# Interface changes in a minibinder against a Fusobacterium YopX family protein

## The starting design

The starting design is a 73-residue minibinder that lays a set of β-strands against a YopX family protein from Fusobacterium, possibly a single domain of it. All structures and effects on binding described here are computed estimates, not measurements.

Target sequence: MKYRVWDKVKRRFADNIVLDKDGDLIEFYQGTSDWTYLTPGECVDRYLISMCSLCKDEREQYIYEGDLVRIDSERPLYTVTYEEGKFLLQNDENAVLHDLFEFYPFQLKKVGNIYQN

Starting binder sequence: GETYLRMKNIDTGEIVEFILVAEMPDAILVREAATLKPRVMQISEDENGIEQFKYMEDGILKTYVLLEEYIRN

In silico complex, binder last:
Amino acid sequence: MKYRVWDKVKRRFADNIVLDKDGDLIEFYQGTSDWTYLTPGECVDRYLISMCSLCKDEREQYIYEGDLVRIDSERPLYTVTYEEGKFLLQNDENAVLHDLFEFYPFQLKKVGNIYQN
Amino acid sequence: GETYLRMKNIDTGEIVEFILVAEMPDAILVREAATLKPRVMQISEDENGIEQFKYMEDGILKTYVLLEEYIRN
């Protein structure tokens, strides 16, 4: 399982937060030999999990849940969503929904994500 | 079932078991099986390409190699 963790407080992807096998959040620091589970109060509204689709865009970059992509250099932006094990491309402006896996990498251009904008 | 890692300290020869909790590209988060003490072990390769697992305790770098991985209920 490949993922990133968005820290809404620091407004960056965290490098010291990981999931255990049950999906519980763990905090660690590179300068120590220790780690601890985060309590629910520490994490319930702070961290967002961004799942990797294992699909890539035209520049060989992995596409994650929350990424913004264009299809075939066309104007509409699509948001990558992850729902019940499926990665979808969603554009609310024209109510369009695609299965991410129906596209080849050369058709997709990652242009940003919903977290950093 | 939990994943156990039987490791050997390359400096002392001591055999220690760890319980795998989480994985990262360059590290693993474990507990010592005998004490349940949490450890962050850094992963590197020696000059022969053999993976080594390392952590610092009380100013001493402890270096291990993996002997066996198994699941225990």
């Amino acid at each position: 399982m490949k993922y990133r963790v968005w820290d809404k407080v620091k407004r960056r992807f965290a490098d010291n937060i990981v999931l255990d096998k049950d999906g519980d959040l763990i905090e660690f620091y590179q300068g120590t030999s220790d780690w601890t589970y985060l309590t629910p109060g520490e994490c319930v509204d702070r961290y967002l999990i961004s799942m990797c689709s294992l699909c890539k865009d035209e520049r060989e970059q992995y596409i994650y849940e929350g990424d913004l992509v264009r299809i075939d250099s066309e104007r509409p932006l699509y948001t990558v969503t992850y729902e019940e094990g499926k990665f979808l491309l969603q554009n609310d402006e024209n109510a369009v929904l695609h299965d991410l896996f129906e596209f080849y990498p050369f058709q997709l251009k990652k242009v940003g994500n919903i977290y950093q904008n | 079932g939990e994943t156990y890692l039987r490791m050997k300290n390359i400096d002392t020869g001591e055999i220690v078991e760890f319980i795998l909790v989480a994985e990262m590209p360059d590290a693993i988060l474990v507990r010592e099986a005998a004490t349940l003490k949490p450890r962050v072990m850094q992963i590197s390769e020696d000059e022969n390409g053999i993976e080594q697992f390392k952590y610092m305790e009380d100013g001493i770098l402890k270096t291990y190699v993996l002997l066996e991985e198994y699941i225990r209920n």

The target's Trp35, in a loop, lies against the binder's Val21, Leu29, Arg31, Pro38 and Val40, and forms hydrogen bonds with the backbone of binder Val30 and Arg39. Binder Val40 and Tyr55 meet Ser33 in the same target loop. Nearby, binder Met24 and Leu29 cover a hydrophobic target patch of Val18, Ile26 and Phe28. Each design derives from the working design, the best so far, and is compared with it.

## Around the target's Trp35 loop

With V40Y, the predicted grip on the target neither tightens nor loosens. Binder Tyr40 keeps valine's backbone hydrogen bond with target Ser33, reaches Phe28 and hydrogen bonds to Gln30, but gives up contact with Trp35. These gains and losses may cancel, and valine stays.

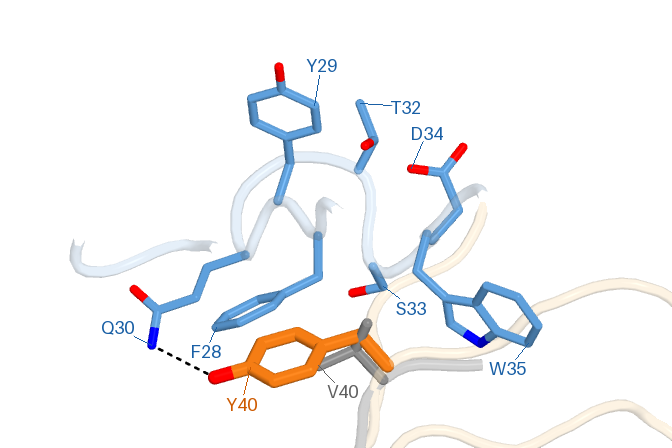
V40Y beside target Phe28, Gln30 and Ser33 to Trp35, with the old side chain gray, the new one orange and target residues blue. Here and below, any dashes link polar atoms that lie close in one sampled model; only those that persist from model to model count as bonds in the text.

Benchmarked against the working design, P38I/R39A ranks lower for predicted binding. Binder Pro38 had rested against target Trp35 and the Arg39 backbone had hydrogen bonded to it, but the variant has no dependable placement. Losing proline's rigidity may unsettle this strand, although either change could be responsible.

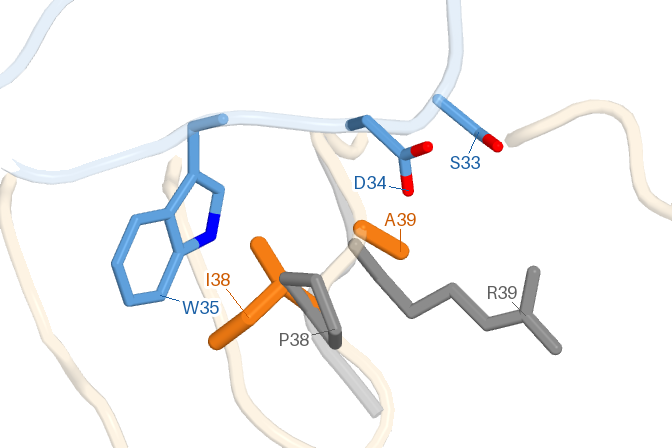
P38I/R39A laid onto the earlier design's pose, near target Ser33, Asp34 and Trp35.

The verdict on V30W/Y55N is reduced predicted binding. It puts a bulky ring where the binder backbone bonds to target Trp35 and removes the ring that met Ser33. The modelled complex is too uncertain to show which matters.

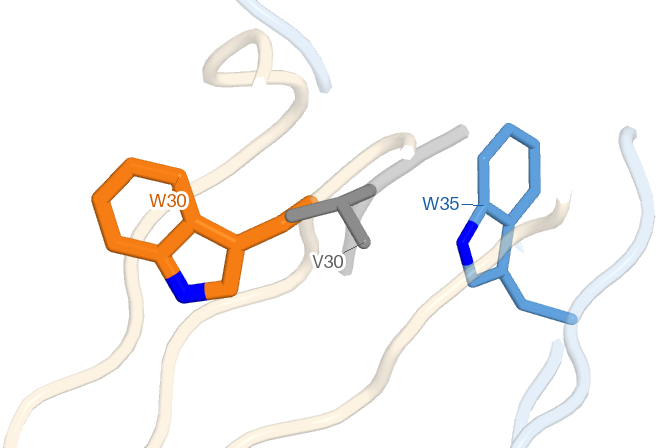
V30W, shown with target Trp35.

The modelled grip of V21K/M24I is about the same as that of the working design. Binder Lys21 still touches target Trp35 and adds a backbone hydrogen bond with the target's own Lys21. Binder Ile24 covers target Val18 and Phe28 as methionine did. The extra bond brings no evident benefit, and neither change is kept.

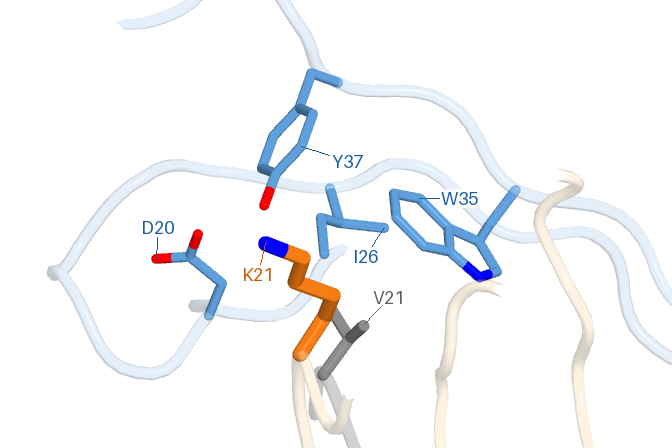
V21K among target Asp20, Ile26, Trp35 and Tyr37.

V40E/M56I ranks below the working design for predicted binding. Binder Val40 had lain along target Ser33 to Trp35, while Met56 only grazed Ser33. A glutamate near target Asp34 could be repelled, but this is conjecture, since the variant cannot be placed reliably and carries a second change.

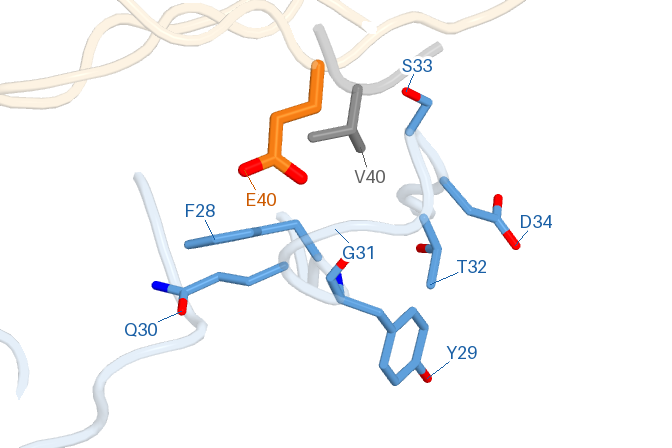
V40E beside the target stretch from Phe28 to Asp34.

## The patch at target Val18, Ile26 and Phe28

For M24V/R39H, the computed verdict is essentially unchanged binding. Binder Val24 still reaches target Val18 and Phe28, and His39 preserves the bond to Trp35, as a backbone interaction allows. Binder Leu29 slips off target Ile26 at no evident net cost. The pair is not adopted.

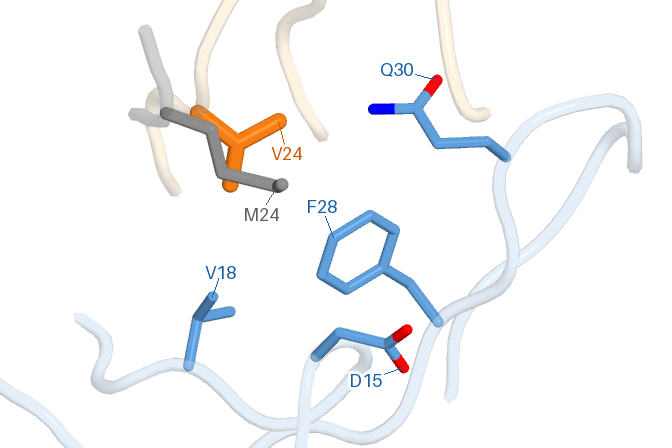
M24V near target Asp15, Val18, Phe28 and Gln30.

With M24V/L29F, the predicted grip tightens. Binder Leu29 touched target Ile26 and Trp35, whereas Phe29 also reaches Val18 and Phe28, and Val24 now meets only Val18. A flat, nonpolar ring plausibly suits this mix of aliphatic and aromatic residues. The earlier neutral pair containing M24V points toward L29F without isolating it. Both changes enter the working design.

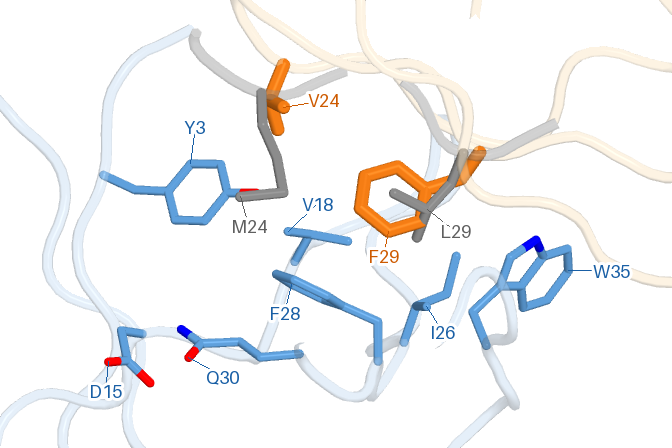
M24V/L29F with target Val18, Ile26, Phe28 and Trp35.

Against this new working design, V24I/A27K ranks higher for predicted binding. Binder Ile24 stays on target Val18. Ala27 had no consistent partner, but Lys27 lies against target Phe28, probably through the hydrocarbon part of its long side chain. Either change may contribute, and both are carried forward.

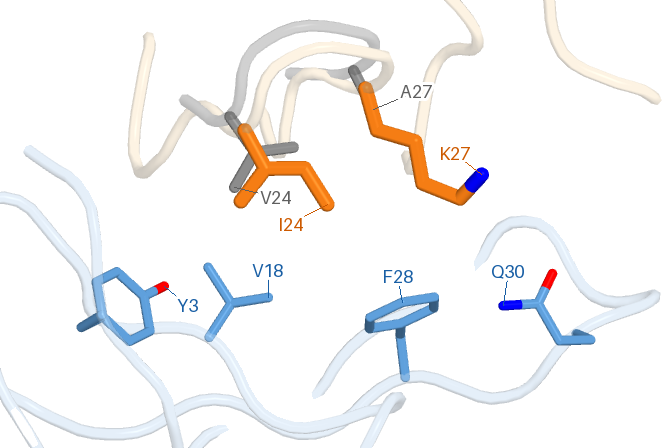
V24I/A27K near target Tyr3, Val18, Phe28 and Gln30.

The verdict on K27F/F29Y is sharply reduced predicted binding. Both binder positions had touched target Phe28, and the variant has no trustworthy bound arrangement. A second ring might crowd that residue, or the tyrosine hydroxyl might sit poorly in the nonpolar patch.

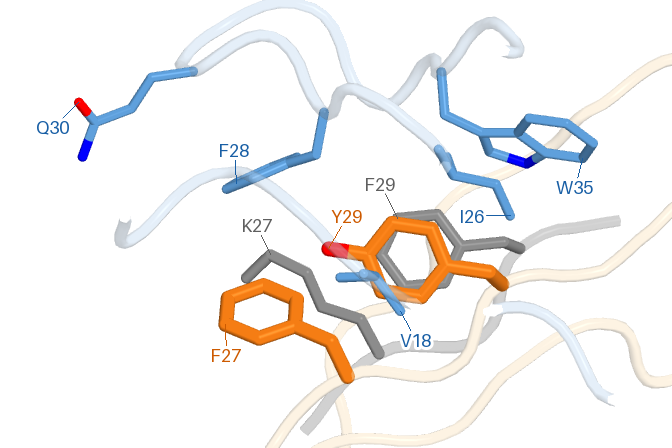
K27F/F29Y with target Val18, Ile26, Phe28 and Trp35.

The modelled grip of F29W/R39T loosens greatly, and its position on the target becomes uncertain. Tryptophan may be too large for the space that binder Phe29 fills between target Val18 and Trp35. Threonine could also disturb the backbone bond from binder position 39 to Trp35, although histidine appeared to be tolerated there.

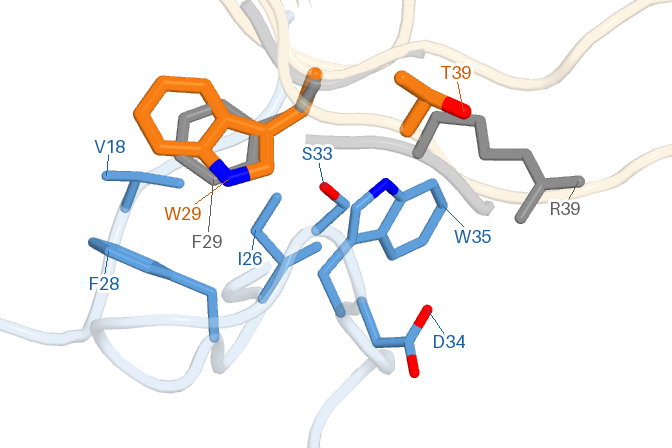
F29W/R39T with target Val18, Ile26, Phe28 and Ser33 to Trp35.

## Between the loop and the patch

R31A/V40P ranks far below the working design for predicted binding. Alanine removes most of the binder side chain at 31 that rested on target Trp35. Proline lacks an amide hydrogen and restricts the backbone, so it may disrupt the pairing of binder position 40 with target Ser33. No reliable complex emerges to test either idea.

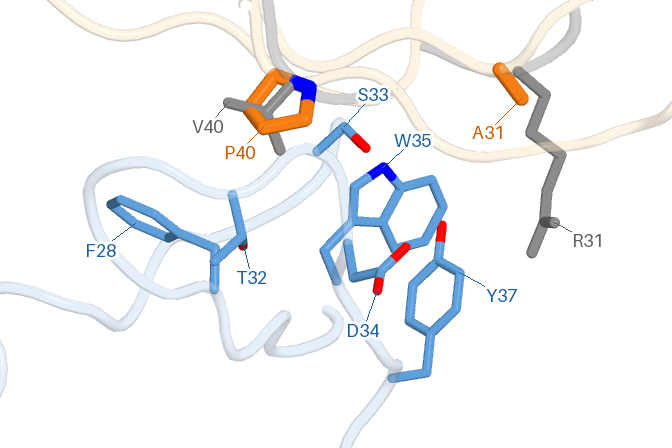
R31A/V40P near target Phe28, Thr32 to Trp35 and Tyr37.

For I24G/F29Y, the computed verdict is reduced binding. Binder Tyr29 reaches the same target residues as phenylalanine, so the ring can be accommodated, but Gly24 has no side chain to cover target Val18. The lost hydrophobic contact, a more flexible strand or the added hydroxyl could each carry a cost.

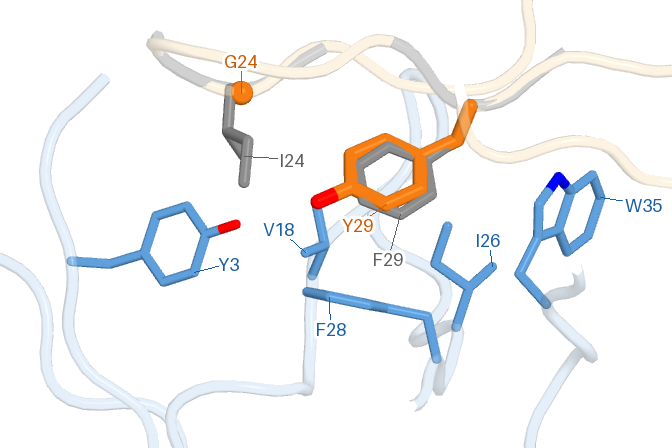
I24G/F29Y with target Tyr3, Val18, Ile26, Phe28 and Trp35.

With V30L/P38K, the predicted grip loosens markedly. Binder Leu30 retains its backbone bond to target Trp35, and Lys38 touches that residue and adds a hydrogen bond to its backbone. Elsewhere, the working design's bond from the binder Met56 backbone to target Ser33 disappears. That may indicate a shifted fit, but the contacts hardly explain so large a drop.

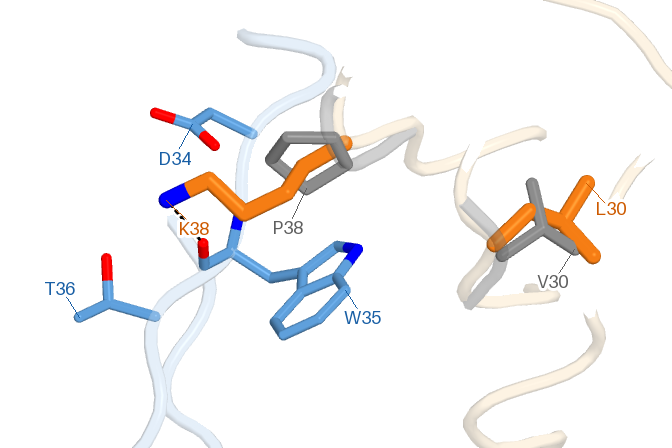
V30L/P38K beside target Asp34, Trp35 and Thr36.

G1K/F29L ranks far lower than the working design for predicted binding. Binder residue 1 only brushes target Lys21, before and after. Leu29 keeps target Ile26 and Trp35 but misses Val18 and Phe28. Binder Ile24 picks up Phe28, while binder Ala22 leaves target Asp20. The result supports the value of the phenylalanine ring, though G1K may contribute.

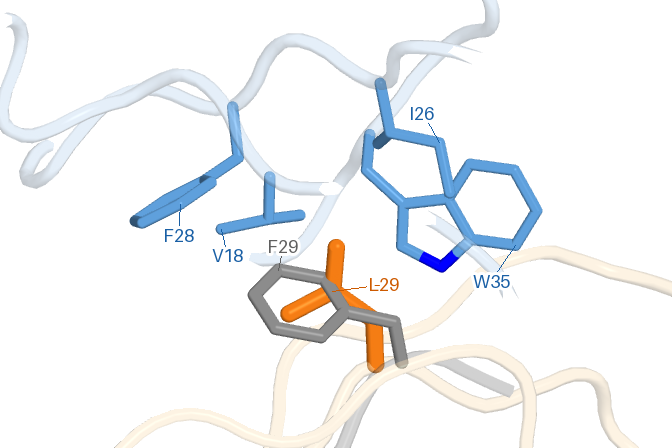
F29L with target Val18, Ile26, Phe28 and Trp35.

## The target backbone from Thr32 to Trp35

The verdict on V40N is improved predicted binding. Binder Asn40 keeps the backbone pairing with target Ser33 and trades valine's nonpolar contacts with Asp34 and Trp35 for hydrogen bonds to the backbone of Thr32 and Asp34. A short, neutral amide can both donate and accept hydrogen bonds, which appears to suit this loop. The change joins the working design.

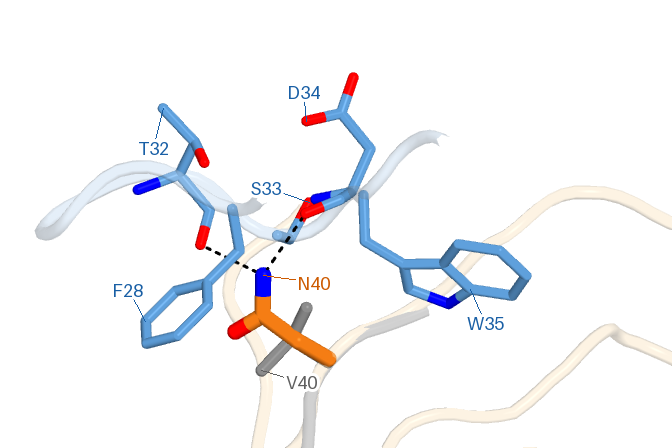
V40N beside target Phe28 and Thr32 to Trp35.

The modelled grip of R31V/N40K loosens. Binder Val31 still touches target Trp35. Lys40 keeps the Ser33 pairing, reaches Phe28 and bonds to the backbone of target Tyr29 and Thr32, but loses the bond to Asp34. Its long, flexible chain may hold the loop less well than asparagine, or the shorter valine may offer Trp35 less than arginine did.

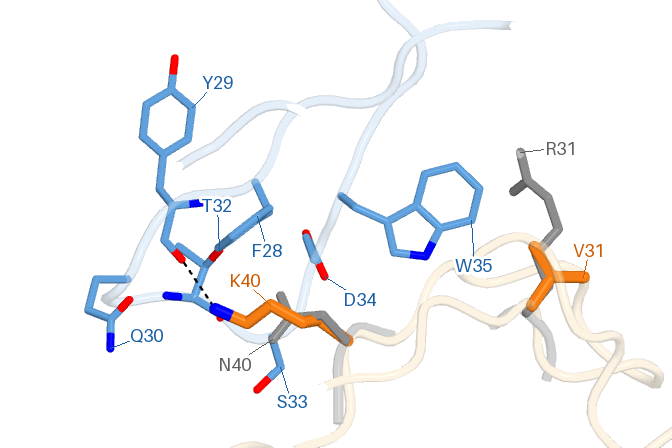
R31V/N40K with target Phe28 to Gln30 and Thr32 to Trp35.

Benchmarked against the working design, V30R ranks far lower for predicted binding and has no credible placement. Binder Val30 engages target Trp35 through its backbone, so the contacts do not explain this side-chain effect. Together with the tryptophan and leucine variants, the result suggests that a compact, β-branched residue supports the strand here.

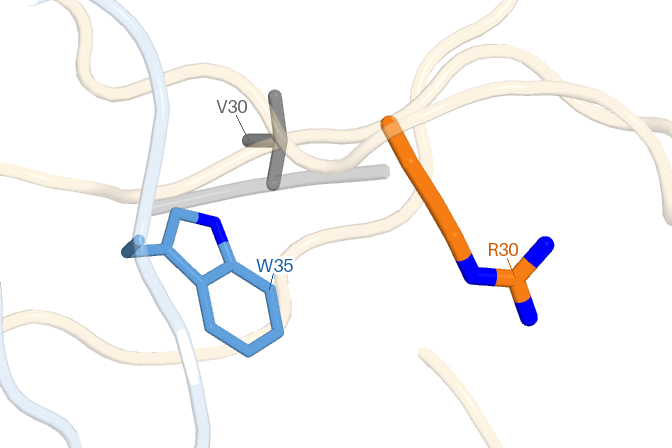
V30R laid onto the earlier design's pose, with target Trp35.

## What the target asks of a binder

The best design overall carries M24I/A27K/L29F/V40N relative to the start. It ranks far higher for predicted binding, and its interface is modelled with confidence.

Final binder sequence: GETYLRMKNIDTGEIVEFILVAEIPDKIFVREAATLKPRNMQISEDENGIEQFKYMEDGILKTYVLLEEYIRN

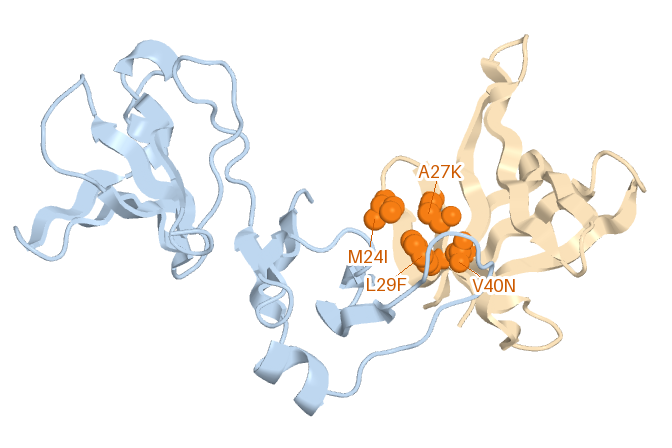
The whole final complex, with the target pale blue, the binder pale orange and side chains that differ from the start as orange spheres.

The predictions favor a binder that covers the target's hydrophobic patch and hydrogen bonds along the adjoining loop. On the patch, they favor phenylalanine at binder position 29, spanning target Val18, Ile26, Phe28 and Trp35. It is flanked by an aliphatic residue such as isoleucine at 24, against Val18, and by lysine at 27, against Phe28.

Along the loop, they favor asparagine at binder position 40 for the target backbone from Thr32 to Asp34. Binder Val21, Arg31 and Pro38 surround target Trp35, the backbone at 30 and 39 bonds to it, and binder Tyr55 and Met56 hold Ser33.

The clearest change to avoid is arginine in place of binder Val30. Other warnings come from paired changes and are less certain: leucine or tryptophan at 30, glycine at 24, phenylalanine at 27, tyrosine, tryptophan or leucine at 29, shortening Arg31, replacing Pro38, and proline or a charged residue at 40.